Substitutions in a nanobody against a DUF1659 protein

The target is a DUF1659 domain-containing protein from Anaerovibrio, or possibly one domain of it.

Target sequence: MAVLKSNETTSMKLQYITDNTDGKETYSTVTVSGISKAVSDADFAELAEGMASLQKFTLRNMTRLDSAKIVEE

Starting nanobody, numbered sequentially along the chain: QVQLVESGGGLVQPGGSLRLSCAASGFTIITNIMGWFRQDPGKEREFVAALFKGSSFAAYADSVKGRFTISRDNAKNTLYLQMNNPKPEDTAVYYCARIVPRRGYSPRERKIYWGQGTQVTVSS

Here is the predicted structure of the unmutated complex.
């Protein structure tokens, strides 16, 4: 019996601060999908920072999400 | 010296296809993260797709994944966006972009170099 990974995906979540009133923050999240799992974290961060420079809101977090389905054969 | 010139925009029917081109000069696209962005009037520019340097690895916005494909031709120094099965909500001015990494020692703003844009209109 073999255990394999399938449907491996990598995505990026960019969380922006869209408002800060009296210390209460609100957020918006942009998701980028279809990123190869082989992309280095450095290149990942370069894309994220480039995207953040296109809009006025502060980038609070960038998150890399790697996902896979586990399959038994 | 850095130039990005988009072409290939126009009117397309839903379910059709269109290929955008971006001819680059003044730099080599394979050594840069290159992207496509789009903008509706009165709105912020929105990410569509990016192609990572030195490879064929790409990233896509959820709204276009499975329909659009970003690619490049290194010999022509040209970036492409293949738009399959476009929808009316894909109507926008499409911009080619060079994403420049954050600078090292000296603090400077990250810079994105843009083309002039090409209009894509998907009829309803």
């Amino acid at each position: 019996m073999a255990v394999l990974k399938s449907n491996e995906t990598t995505s990026m979540k960019l969380q922006y601060i869209t408002d800060n009133t009296d210390g209460k923050e609100t957020y918006s999240t942009v998701t980028v999908s279809g990123i190869s799992k082989a992309v280095s974290d450095a290149d990942f961060a370069e894309l994220a920072e480039g995207m953040a420079s296109l809009q006025k809101f502060t980038l609070r977090n960038m998150t890399r999400l790697d996902s896979a389905k586990i399959v038994e054969e | 010296q850095v130039q990005l010139v988009e072409s290939g925009g126009g009117l397309v029917q839903p379910g059709g296809s269109l290929r955008l081109s971006c001819a680059a000069s003044g730099f080599t696209i394979i050594t840069n993260i290159m992207g496509w962005f789009r903008q509706d009037p009165g709105k912020e520019r929105e990410f569509v797709a990016a192609l990572f340097k030195g490879s064929s690895f790409a990233a896509y916005a959820d709204s276009v994944k499975g329909r659009f494909t970003i690619s490049r031709d290194n010999a022509k120094n040209t970036l492409y966006l293949q738009m399959n099965n476009p929808k009316p909500e894909d109507t926008a001015v499409y911009y080619c972009a060079r994403i420049v990494p954050r600078r090292g020692y000296s603090p400077r703003e990250r810079k994105i170099y843009w083309g002039q844009g090409t209009q894509v209109t998907v009829s309803s």

None of these binders has been made or tested; all structures and binding effects are predictions.

The first variant changes nanobody threonine 31 to serine and alanine 58 to threonine, and predicted binding is improved. Ala58 in CDR2 only grazes the target, whereas Thr58 hydrogen bonds to target Ser36 through both backbone and side chain. Binder Tyr60 shifts its backbone bond from target Ser33 to Gly34. Position 31 has no lasting contact either way, so Thr58 is the likelier cause. This variant becomes the parent sequence.

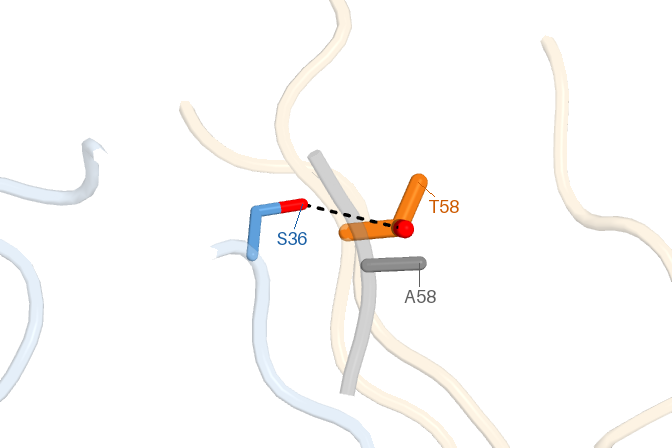
Alanine 58 to threonine beside target Ser36, with the old side chain gray, the new one orange and the target blue. In every panel, a dashed line is a polar contact in that particular model; some don't hold up in repeat predictions, and the text doesn't count them.

Changing isoleucine 33 to arginine and phenylalanine 57 to tryptophan sharply reduces predicted binding. In the parent, Ile33 of CDR1 rests against target Asp43 and Glu46, and Phe57 of CDR2 covers target Ser36, Ala38 and Val39. The larger replacements may not fit, but the variant cannot be placed reliably on the target.

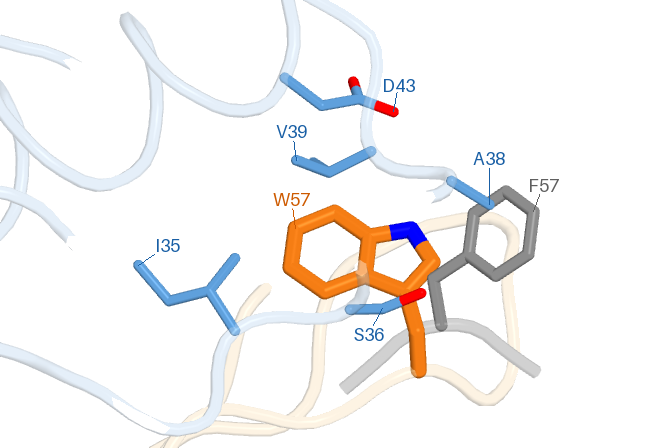
Phenylalanine 57 to tryptophan near target Ser36, Ala38 and Val39.

With isoleucine 33 to tyrosine and isoleucine 99 to valine, predicted binding is again greatly reduced. Ile99 in CDR3 lightly brushes target Glu46, Leu47 and Gly50, near the patch under Ile33. No dependable complex emerges, and the two effects cannot be separated.

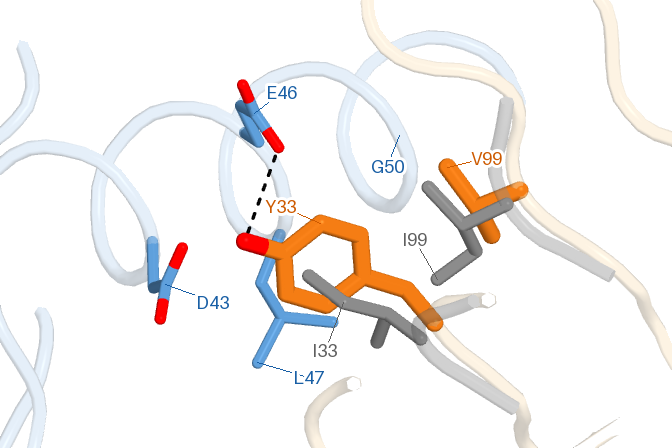
Isoleucine 33 to tyrosine and isoleucine 99 to valine near target Asp43, Glu46 and Leu47.

Threonine 58 to serine reduces predicted binding. The backbone bonds to target Ser36 survive, but the side-chain bond goes, as does the link from binder Tyr60 to target Gly34. Serine also has a hydroxyl, so threonine's methyl group may help hold it in position.

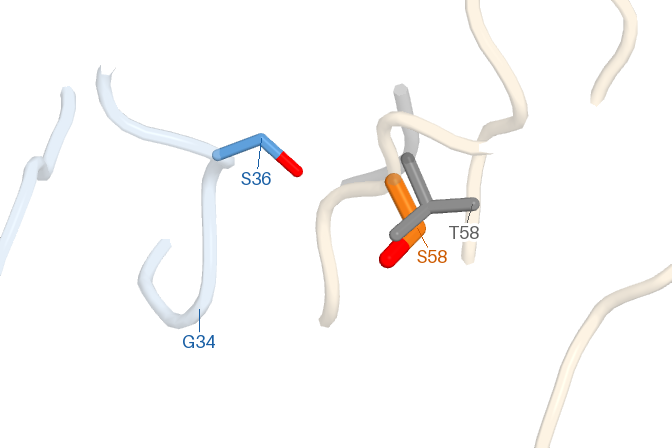
Threonine 58 to serine beside target Gly34 and Ser36.

When phenylalanine 52 to aspartate is paired with arginine 102 to lysine, predicted binding is much reduced. The parent's Phe52, in CDR2, lies on target Val39, Asp43 and Leu47, while Arg102 in CDR3 just reaches target Glu49. The variant's placement is uncertain, but a carboxylate probably suits neither those hydrophobic residues nor Asp43.

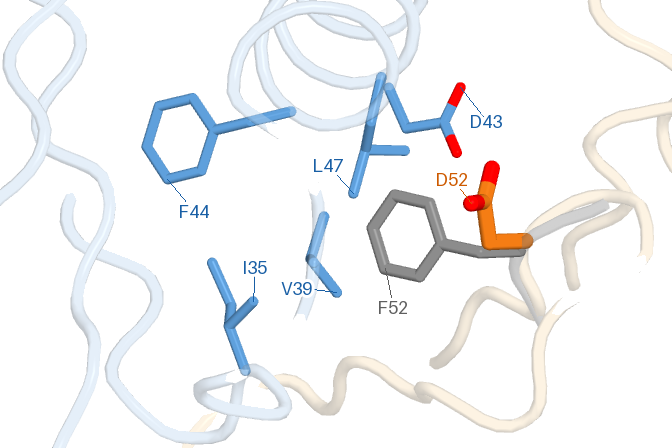
Phenylalanine 52 to aspartate, overlaid on the parent's pose near target Val39, Asp43 and Leu47.

Threonine 58 to isoleucine with tyrosine 105 to proline leaves predicted binding severely reduced. Isoleucine lacks the hydroxyl that bonds to target Ser36. Tyr105 has no stable target contact, though proline could reshape CDR3. With no trustworthy model of the complex, either could be responsible.

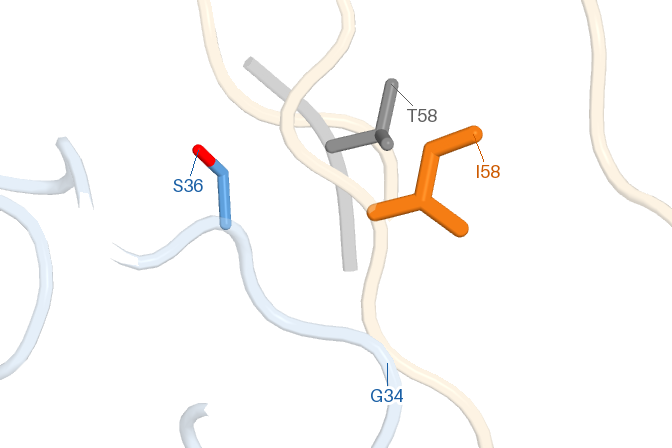
Threonine 58 to isoleucine beside target Gly34 and Ser36.

Combining isoleucine 33 to phenylalanine with alanine 59 to leucine also greatly reduces predicted binding. Ala59 sits against target Ile35, where leucine may lack room, and the binding mode becomes unclear. All three larger residues tried at binder position 33 fare badly, though always alongside another substitution.

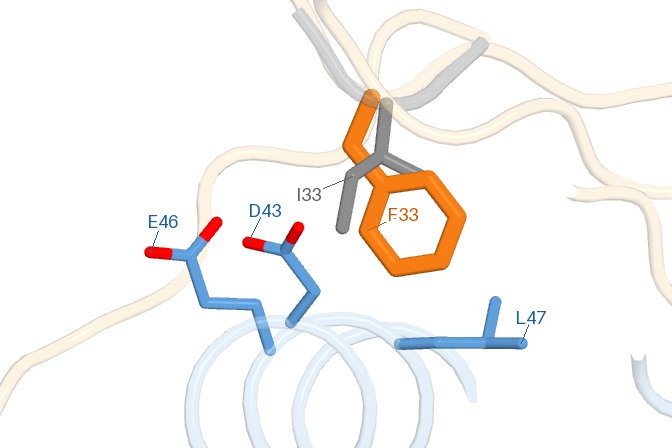
Isoleucine 33 to phenylalanine, overlaid on the parent's pose near target Asp43, Glu46 and Leu47.

For phenylalanine 57 to tryptophan with arginine 110 to lysine, predicted binding is strongly reduced. Trp57 keeps target Ser36 and Val39 but loses Ala38. In CDR3, the shorter Lys110 gives up arginine's contact with target Glu49. The bond between binder Tyr60 and target Gly34 also disappears. Both Trp57 variants do poorly, but neither isolates it.

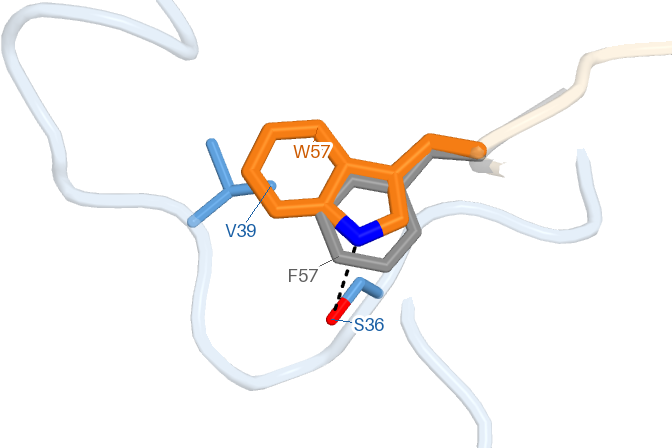
Phenylalanine 57 to tryptophan near target Ser36 and Val39, with the parent overlaid on the new pose.

Lysine 111 to leucine improves predicted binding. The lysine, in CDR3, makes no persistent target contact, whereas leucine settles against target Glu49, Gly50 and Ser53, and binder Arg102 now packs against Glu49. Glycine's lack of a side chain probably leaves a shallow spot on the helix that leucine can cover. This is the new parent sequence.

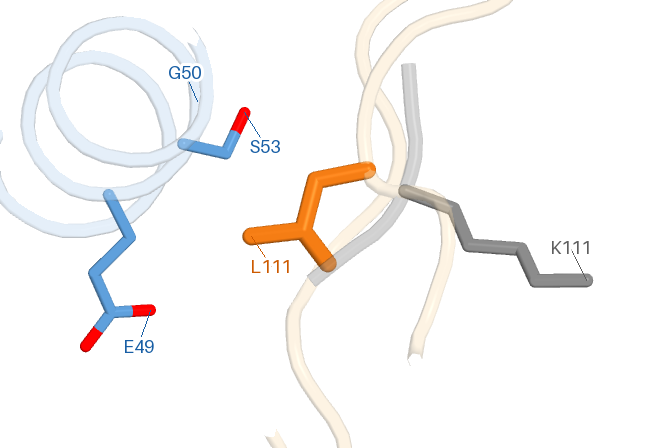
Lysine 111 to leucine beside target Glu49, Gly50 and Ser53.

With lysine 53 to arginine and glutamate 109 to aspartate, predicted binding is improved. Lys53 in CDR2 touches target Asp43 and forms a salt bridge with Glu46; arginine's broad charged group bridges both. Binder Ile99 gains contact with Glu46, while Ile33 loses one with target Leu47. Position 109 stays out of steady contact, so Arg53 is the more plausible contributor. Both substitutions enter the parent sequence.

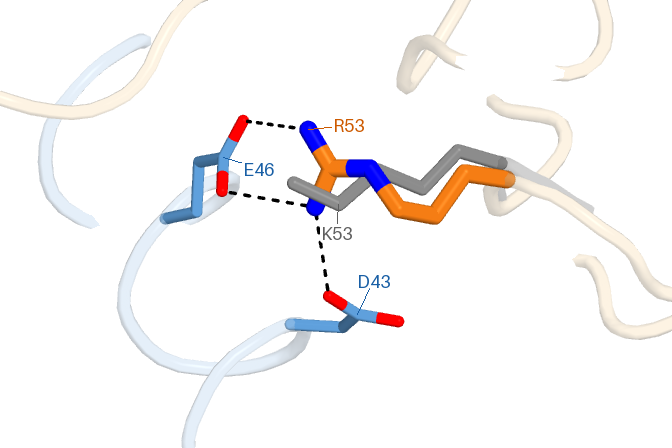
Lysine 53 to arginine beside target Asp43 and Glu46.

Isoleucine 112 to valine leaves predicted binding essentially unchanged. Both side chains pack against target Gly50 and Leu54, suggesting that the extra carbon adds little at this CDR3 position. The parent keeps isoleucine.

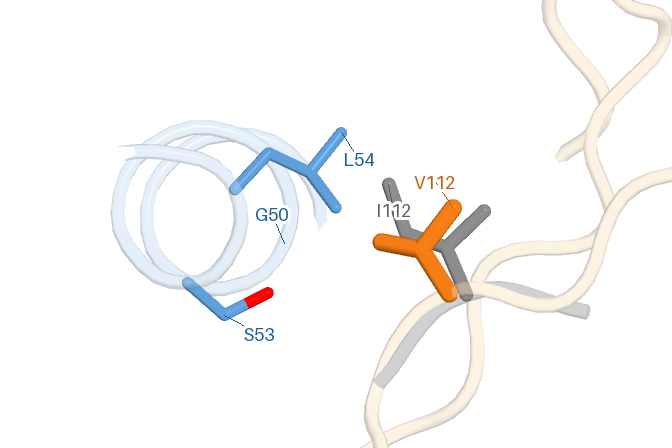
Isoleucine 112 to valine near target Gly50, Ser53 and Leu54.

After phenylalanine 52 to isoleucine, predicted binding is sharply reduced. Isoleucine still touches target Val39, Asp43 and Leu47, but binder Phe47 loses target Leu47, Thr58 loses a backbone bond to target Ser36, and Tyr60 slips back from target Gly34 to Ser33. Hydrophobicity alone seems insufficient; the flat ring may set how the neighboring residues meet the target.

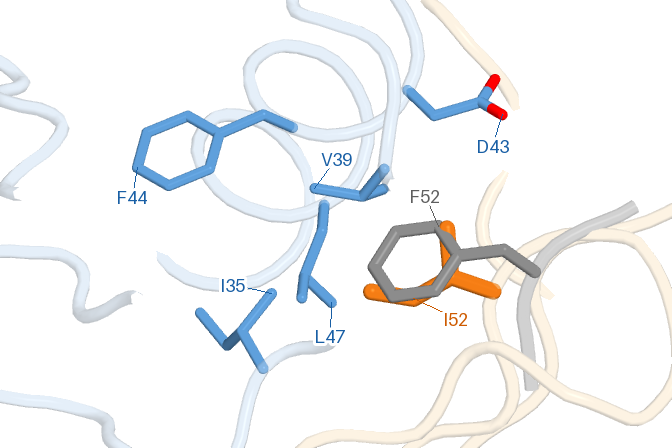
Phenylalanine 52 to isoleucine among target Val39, Asp43 and Leu47.

Isoleucine 99 to alanine substantially reduces predicted binding. Ile99 packs against target Glu46 and Leu47, whereas alanine hardly reaches Glu46, and binder Phe47 also loses target Leu47. The small side chain probably leaves a gap against the helix.

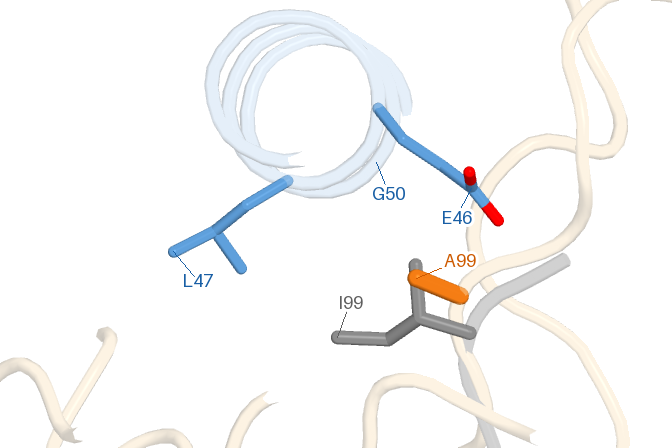
Isoleucine 99 to alanine near target Glu46, Leu47 and Gly50.

With arginine 53 to aspartate and isoleucine 112 to arginine, predicted binding is heavily reduced. Asp53 replaces the salt bridges with a negative charge close to target Asp43, and Arg112 abandons target Gly50 and Leu54. Contacts shift elsewhere too, with binder Glu44 now meeting target Lys56. Charge repulsion and lost hydrophobic packing could each contribute.

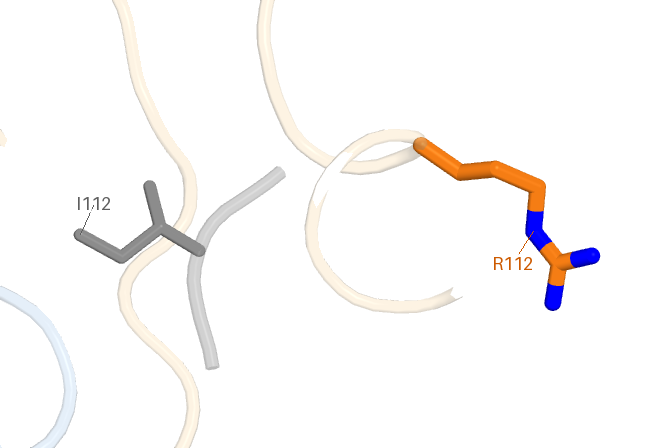
Isoleucine 112 to arginine, with the parent overlaid on the new pose and no target residue close enough to draw.

Under arginine 102 to lysine alone, predicted binding is about the same. Lysine packs against target Glu49 without arginine's salt bridge, so that bridge seems dispensable. This points to Asp52 as the problem in the earlier pair, although the parent has since changed. Arg102 stays.

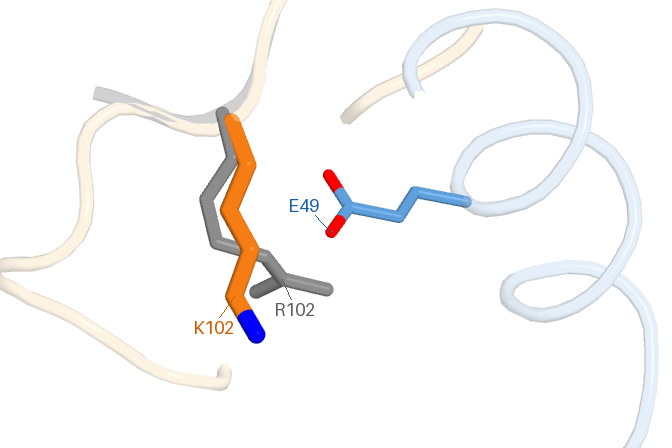
Arginine 102 to lysine beside target Glu49.

Valine 100 to glycine with glycine 104 to glutamate reduces predicted binding. Val100 only skims target Glu46, and neither new CDR3 residue holds a target contact, but binder Ile99 loses its packing on Glu46. These small differences explain little; altered loop flexibility is one possibility.

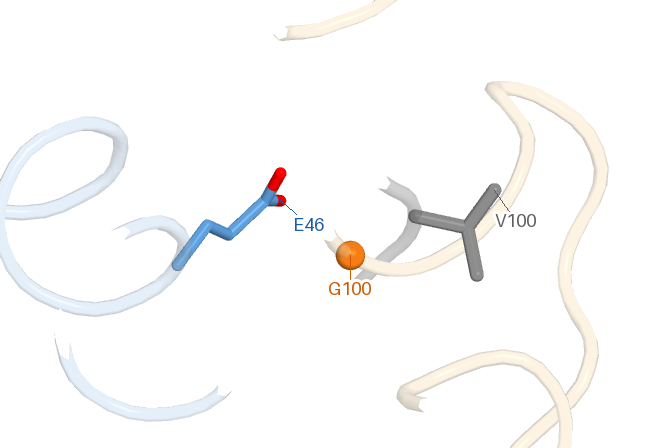
Valine 100 to glycine near target Glu46.

The best design carries Ser31, Arg53, Thr58, Asp109 and Leu111. Its predicted binding is greatly improved over the start, and its interface is modeled with confidence.

Final sequence: QVQLVESGGGLVQPGGSLRLSCAASGFTIISNIMGWFRQDPGKEREFVAALFRGSSFTAYADSVKGRFTISRDNAKNTLYLQMNNPKPEDTAVYYCARIVPRRGYSPRDRLIYWGQGTQVTVSS

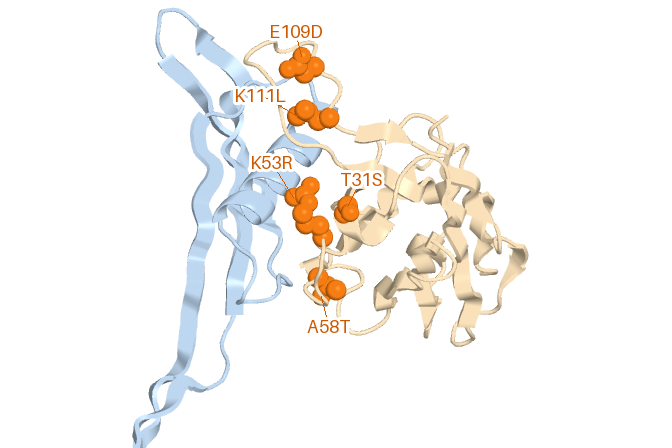
The final complex, with the target pale blue, the binder pale orange and the substituted side chains as orange spheres.

The predictions favor a binder that covers the target's helical face from Asp43 to Leu54 with hydrophobic side chains: an aromatic ring at 52, isoleucine at 99, leucine at 111, and isoleucine or valine at 112. Framework Phe37, Phe47 and Trp114, never varied, extend that cover. Arginine at 53 suits the target's acidic Asp43 and Glu46, while arginine or lysine serves at 102. Along the target loop from Ser33 to Ser36, the models prefer threonine at 58, with backbone pairing from Tyr60.

The predictions argue against removing the ring at 52, shrinking 99 to alanine or putting serine at 58. On weaker evidence from paired substitutions, they also disfavor acidic residues at 52 or 53, arginine at 112, and bulkier replacements for Ile33, Phe57 or Ala59.